# Antibody variants against an HTH cro/C1-type domain-containing protein

Target sequence: MQSPLRILRKSQGMTLSCVAKGVDIDPGNLSRIERGQQIASLDIAERLVRFFSGKINELEILYPHRYSNCTGASTDIKPQE

Starting Fv, with VH and VL each numbered sequentially: VH: QVQLQESGPGLVKPSETLSLTCTVSGFLTGGDFLHWVRQAPGKGLEWLGVIIALEMLHYNTPFTSRLTISVDTSKNQFSLKLSSVTAADTAVYYCAREDLFENTHWGQGTLVTVSS VL: EIVLTQSPDFQSVTPKEKVTITCRASQSVVDYLHWYQQKPDQSPKLLIKHATTLVSGIPSRFSGSGSGTDFTLTINSLEAEDAATYYCQQYDKLPWTFGQGTKLEIK

A model of the two together, with the target as the first chain:
Amino acid sequence: MQSPLRILRKSQGMTLSCVAKGVDIDPGNLSRIERGQQIASLDIAERLVRFFSGKINELEILYPHRYSNCTGASTDIKPQE
Amino acid sequence: QVQLQESGPGLVKPSETLSLTCTVSGFLTGGDFLHWVRQAPGKGLEWLGVIIALEMLHYNTPFTSRLTISVDTSKNQFSLKLSSVTAADTAVYYCAREDLFENTHWGQGTLVTVSS
Amino acid sequence: EIVLTQSPDFQSVTPKEKVTITCRASQSVVDYLHWYQQKPDQSPKLLIKHATTLVSGIPSRFSGSGSGTDFTLTINSLEAEDAATYYCQQYDKLPWTFGQGTKLEIK
């Protein structure tokens, strides 16, 4: 599953370095965050939400494995009620 | 394990529409990036476009007016249409899948010749 | 778009020698760079992903290094079967872009 952050960034045609500069973090850290190998801090997650004008939320950044482009069947992601 | 295969006519007349289909073994998932790439004889690789998460399209700038990429999830297929072709569009066309582990999986390629 | 420039365009090498191929990007791609091998009449074969990661099933004589804008593919102790064209590719930003290719021939 590609992370929601990676999908959004690439769909908007942005480089990793451009986004990293926009939220004031190291590009290597952003790479690991979007690859699901490092969890963003709450502060970084909030800055990413503002950077993308709310097209992504903090939960999608902090818990990328919960959000798949699912097939609709027994997914690991539970619907909110 | 993951296999892709291009299919379609190998010969297309100038000014007509080139139409290709890529069949993917297994299910198309919403997490994959599905790409089209071509290679003119004796030349390098040229990226044409992608469908992201089965819905978001991005075309390489020179092709935005002529290129259509679509997907049919019920058939595990995605397709390329390139309108108004000329001899410059003669190439081997590849479909490719970019998975979540950053592997790329390529079809065998199909040569399309644009000739009268 | 991000332009990738490979060097050299062509190299004729003796078996068992070490070969290096470079790829320079017009702007940083961090570590989002792949290396491919392409033999005549075949599709590109992924050798190195993410700048340095050897793909499963690829011989250990292949390695990748670099980050940012400068990347290197190394073949230690070249084999005759390594005669092919090699491409770098960035996948940080759409569109995907490829280097112009490096053709290796065996003497």

All structures and binding changes here are computed predictions, not lab measurements.

## 1. VL D92->L

VL D92, in CDR-L3, forms a salt bridge with target R9, hydrogen-bonds to the backbone of target L16 and rests against T15 and L16. The swap gives a large predicted loss.

The mutant has no reliable pose. Leucine can make neither the salt bridge nor the side-chain hydrogen bond, and its extra grease probably cannot compensate.

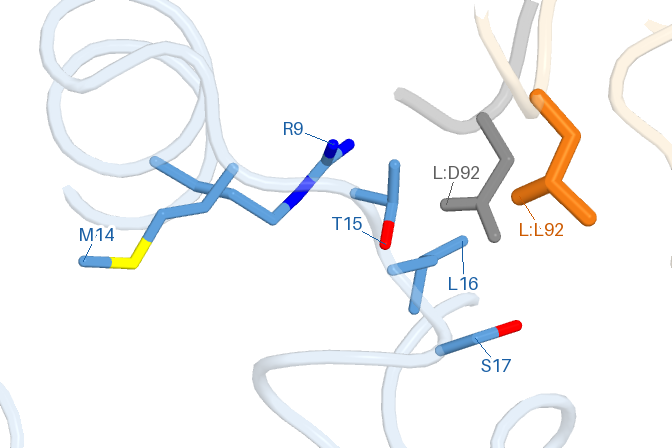
VL D92->L near target R9, T15 and L16, with the old side chain gray, the new one orange and target residues blue. Dashes in these pictures mark polar contacts in a single prediction; some don't hold up in repeat predictions, and the text doesn't count them.

## 2. VH E98->T

In CDR-H3, VH E98 pairs with target K10. The threonine mutant is a much poorer predicted binder than the parent.

Its placement is uncertain, but a short, neutral side chain likely leaves the lysine's charge less well compensated.

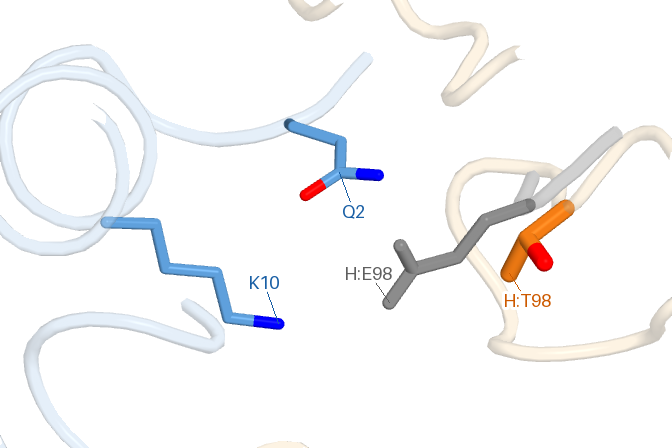
VH E98->T overlaid on the parent's pose, near target Q2 and K10.

## 3. VH I52->L/D99->S/E102->D

VH I52 in CDR-H2 sits against target S11. In CDR-H3, VH D99 grazes target Q2 and VH E102 forms a salt bridge with target R6. Together the swaps bring a large predicted loss.

No dependable complex emerges. Aspartate may be too short to reach R6, but the blame cannot be divided among the three swaps.

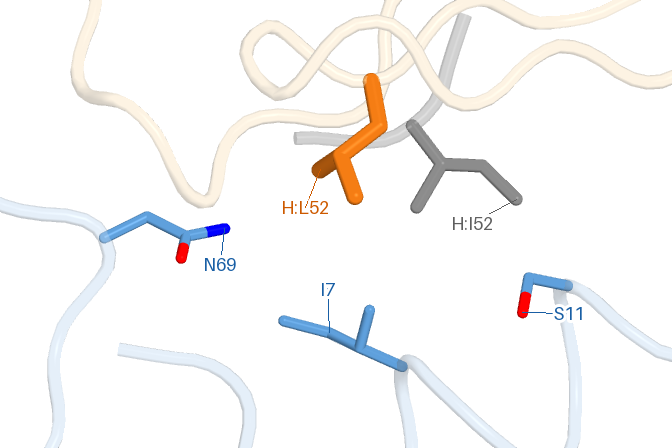
VH I52->L overlaid on the parent's pose, near target I7, S11 and N69.

## 4. VH G31->L

VH G31, in CDR-H1, makes only glancing contact with target Q2 and N69. Predicted binding falls sharply.

The new contacts are unclear. Leucine may crowd the site, or the loop may need a backbone shape that favors glycine.

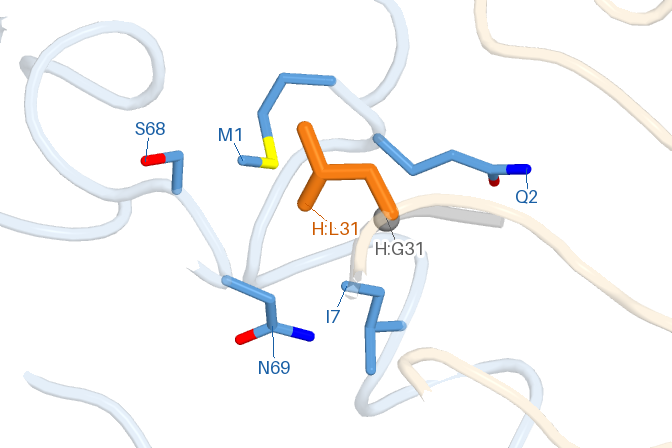
VH G31->L on the parent's pose, beside target Q2, I7 and N69.

## 5. VH E102->W

VH E102 lies against target R6, a helix residue, and pairs with its charge. Tryptophan makes a far poorer predicted binder.

There is no trustworthy pose to inspect. The missing negative charge and the added bulk could both contribute.

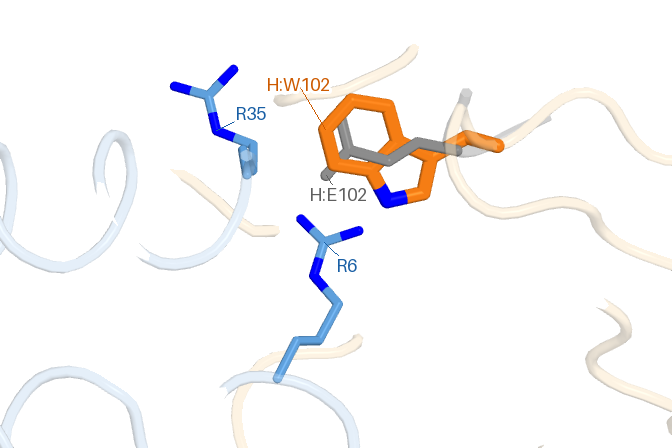
VH E102->W overlaid on the parent's pose, near target R6 and R35.

## 6. VL S28->T/Y32->W/Y91->A

In CDR-L1, VL S28 brushes target S17, while VL Y32 hydrogen-bonds to target R6, S31 and E34. VL Y91, in CDR-L3, uses its backbone to bond to target K10. The result is a predicted loss.

The mutant cannot be placed with confidence. Losing the hydroxyl of VL Y32 is one plausible cause, though no swap is isolated.

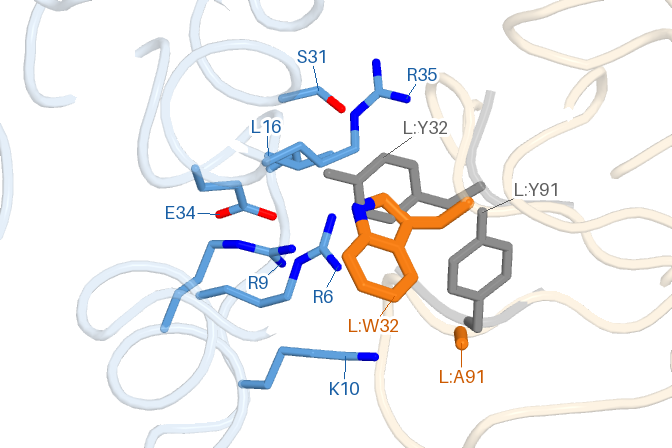
VL Y32->W/Y91->A with target R6, K10, S31 and E34.

## 7. VH M56->D

VH M56, in CDR-H2, lightly contacts target I7 and S11. Aspartate here causes a large predicted loss.

The pose is unresolved, and such light contacts hardly explain the drop. Stripping water from a charge beside hydrophobic I7 may be costly.

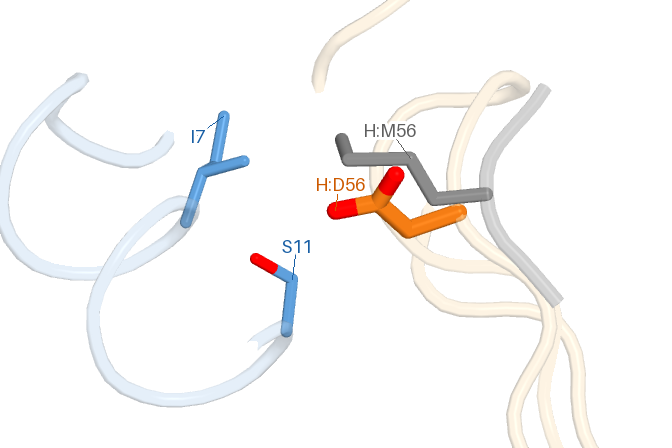
VH M56->D on the parent's pose, beside target I7 and S11.

## 8. VH H58->F

Also in CDR-H2, VH H58 just reaches target S11 and G13. This mutant is a much poorer predicted binder.

It yields no reliable geometry. Phenylalanine lacks histidine's ring nitrogens, so the position may need a side chain that can hydrogen-bond.

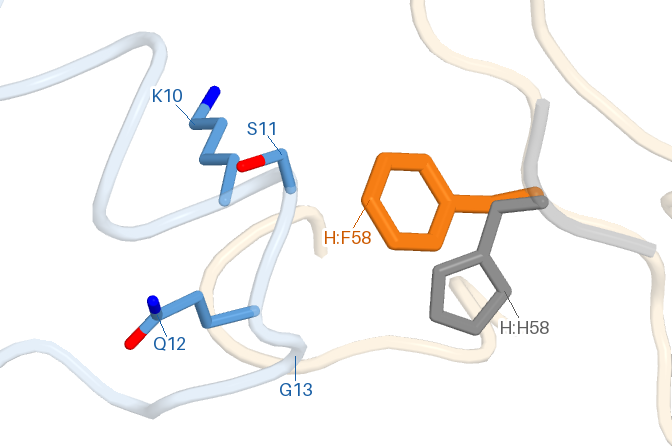
VH H58->F overlaid on the parent's pose, near target K10, S11 and G13.

## 9. VH E102->Q

Glutamine keeps the size of VH E102 while removing the charge that pairs with target R6. The outcome is a predicted loss, milder than with tryptophan.

Although the pose is uncertain, the nearly unchanged shape suggests that the charge itself matters.

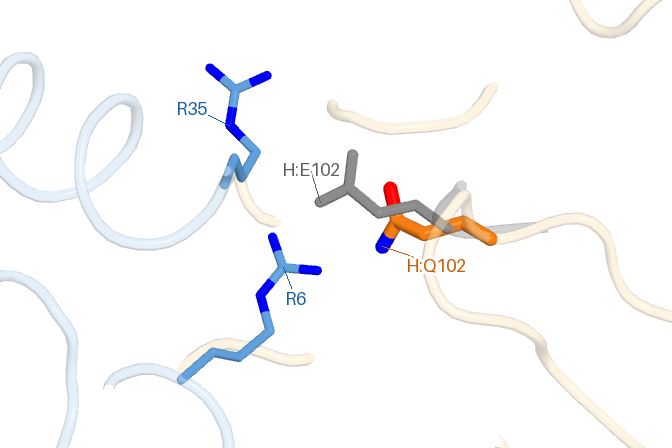
VH E102->Q on the parent's pose, beside target R6 and R35.

## 10. VL H50->E

VL H50, in CDR-L2, leans on target R35. The swap delivers a large predicted gain, and this mutant replaces the starting design as the parent.

VL E50 keeps that contact and adds a salt bridge to target R6. Nearby, VL D31 now pairs with target R35, and VL Y32 shifts its packing from target S31 and E34 toward R6 and L16. Better charge matching around the two arginines is the likely reason.

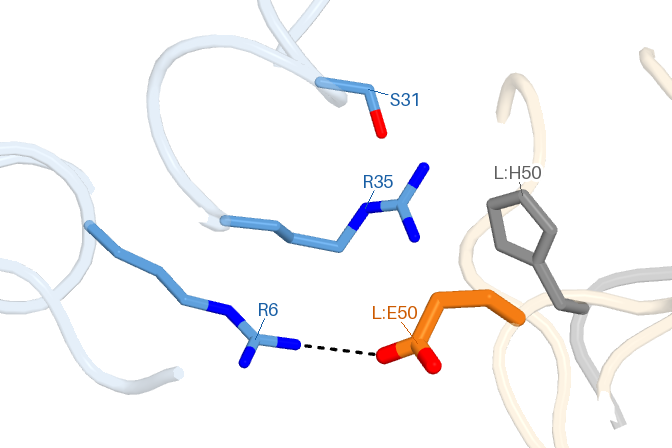
VL H50->E with target R6, S31 and R35.

## 11. VH F27->L/VH G30->E/VL Y32->F

In CDR-H1, VH F27 has no consistent target contact and VH G30 skims target I7 and N69. VL Y32 hydrogen-bonds to target R6 and E34 and nestles among R6, K10, L16 and R35. The combination is a far poorer predicted binder.

No clear pose results. Phenylalanine would leave a nonpolar ring among charged groups, but the VH swaps could also be responsible.

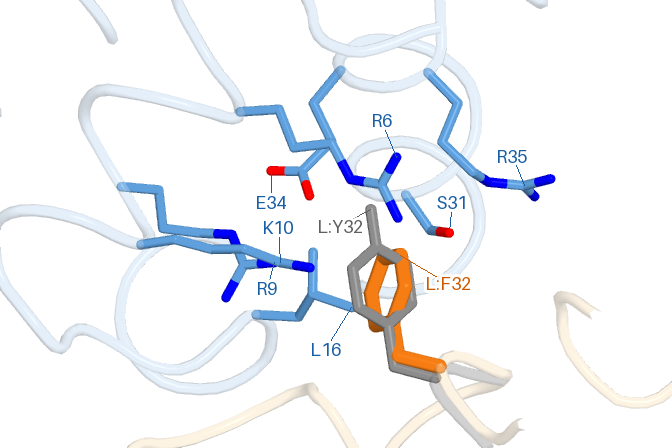
VL Y32->F overlaid on the parent's pose, near target R6, K10, E34 and R35.

## 12. VL Y32->E

This swap changes only VL Y32, with its hydrogen bonds to target R6 and E34. A large predicted gain follows, making this the new parent.

VL E32 forms salt bridges with target R6, R9 and K10 and still touches L16. VL E50 also gains a bridge to target R35, and CDR-H3 adds packing against target M1 and Q2. The basic cluster apparently suits a carboxylate better than an aromatic ring.

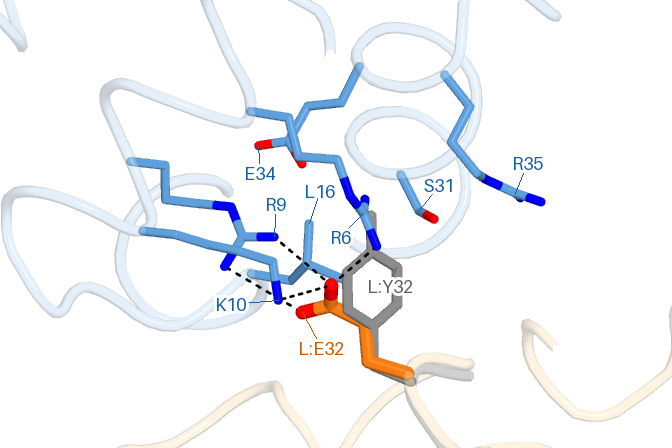
VL Y32->E with target R6, R9, K10 and L16.

## 13. VH D99->G/VL E32->D/VL D92->T

VH D99 grazes target Q2, and VL E32 bridges target R6, R9 and K10. VL D92 holds target R9 and the L16 backbone. The predicted loss is large.

The new contacts cannot be read reliably. Shortening one acid and removing another probably weakens the network around R9, while glycine may loosen CDR-H3.

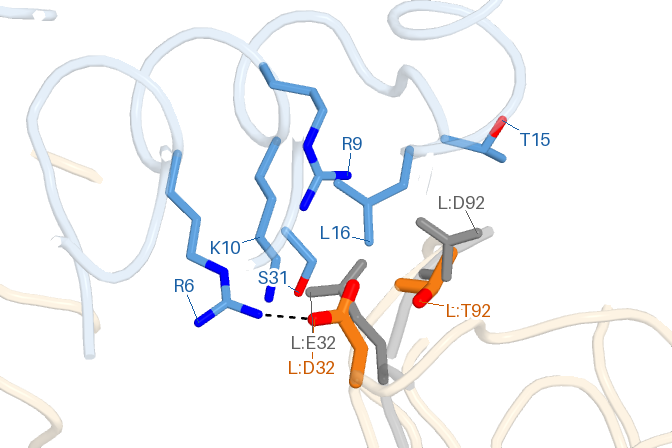
VL E32->D/D92->T with target R6, R9, K10 and L16.

## 14. VH M56->T/VL E50->H/VL Y91->D

In the parent, VH M56 rests on target S11, VL E50 bridges target R6 and R35, and the VL Y91 backbone bonds to target K10. The mutant is a better predicted binder, and all three swaps carry forward.

VL D91 keeps the backbone bond and adds a salt bridge to K10. VH T56 still touches S11, and VL H50 touches R35 but loses both bridges. VH E102 gains packing against target M1, R6 and R35.

The new K10 bridge may drive the gain, though nothing isolates it. With VL E32 now engaging R6, the acid at VL 50 may have become dispensable.

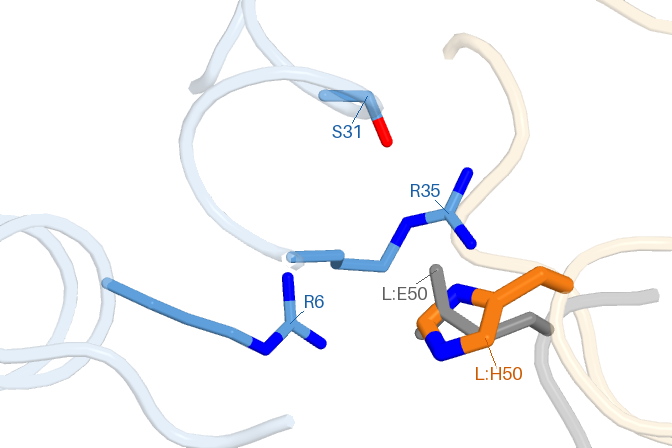
VL E50->H with target R6, S31 and R35.

## 15. VH G30->F

VH G30 now lies just within reach of target I7 and G72. Predicted binding is essentially unchanged, so the parent stays.

Phenylalanine settles against target T71 and G72, but covering this loop seems to add little.

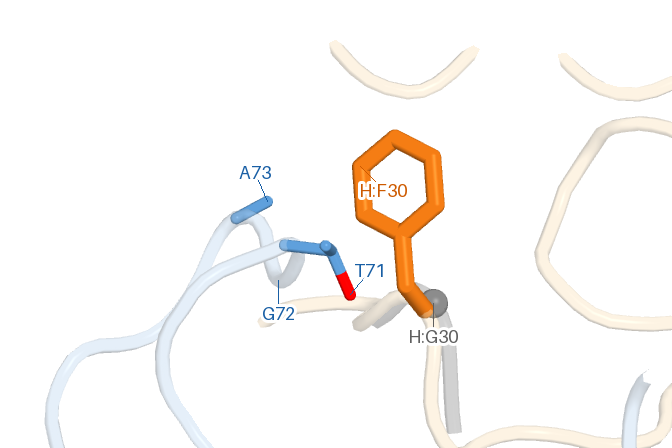
VH G30->F with target T71, G72 and A73.

## 16. VL W96->D

VL W96, in CDR-L3, lies against target K10. The mutant comes out about level in predicted binding, and the swap is not kept.

Aspartate makes no lasting target contact. The tryptophan's packing appears dispensable, and an acid in its place does not automatically find the lysine.

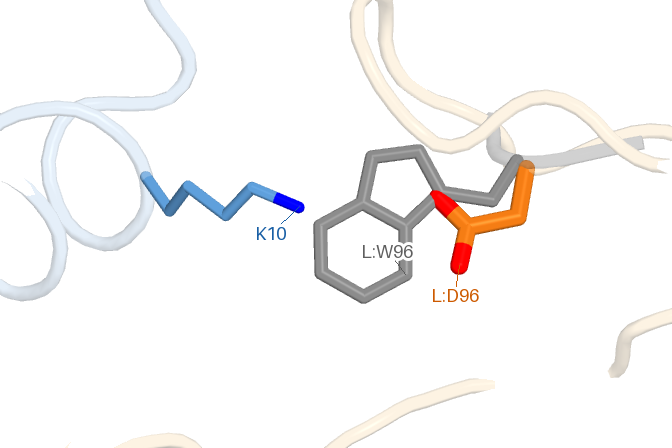
VL W96->D with target K10.

## What this target wants

The best design is mutant 14, a far better predicted binder than the start. Its net changes are VH M56->T/VL Y32->E/VL Y91->D.

Final Fv: VH: QVQLQESGPGLVKPSETLSLTCTVSGFLTGGDFLHWVRQAPGKGLEWLGVIIALETLHYNTPFTSRLTISVDTSKNQFSLKLSSVTAADTAVYYCAREDLFENTHWGQGTLVTVSS VL: EIVLTQSPDFQSVTPKEKVTITCRASQSVVDELHWYQQKPDQSPKLLIKHATTLVSGIPSRFSGSGSGTDFTLTINSLEAEDAATYYCQQDDKLPWTFGQGTKLEIK

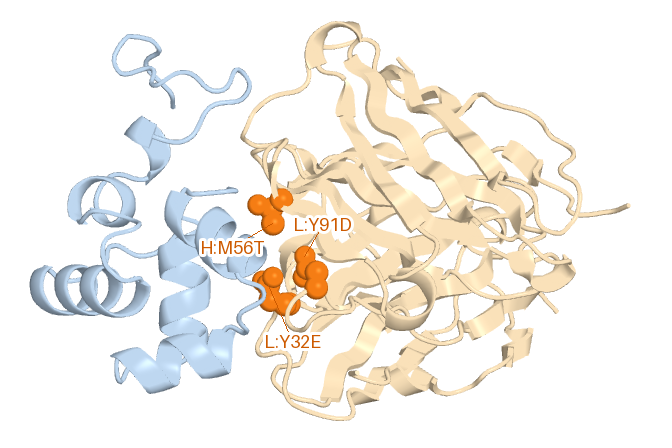
The final complex, with the target pale blue, the binder pale orange and side chains that differ from the start as orange spheres.

The predictions favor well-placed acids facing the target's basic helix residues. VL E32 reaches target R6, R9 and K10, supported by VH E102 at R6, VL D92 at R9 and VL D91 at K10. VL D31 pairs with target R35. An acid at VL 50 helps when VL 32 is tyrosine, but the best design does without it.

Around these charges, the modelled interface uses hydrophobic packing: VH F33 on target Q2, I7 and K10, VH L100 on target Q2 and S68, and VL V30 on target L16 and P27. Polar side chains are favored at VH E98, which ends up hydrogen-bonded to target Q2, and VH H58, which bonds to the backbone of target K10 and S11.

The predictions argue against removing the acids at VL 92, VH 98 or VH 102, and against leucine at VH 31 or phenylalanine at VH 58. Shortening VL E32 or VH E102 is suspect too, though tested only alongside other swaps. Negative charge seems to pay only when a basic partner is within reach: aspartate brings a large predicted loss at VH 56 and no gain at VL 96.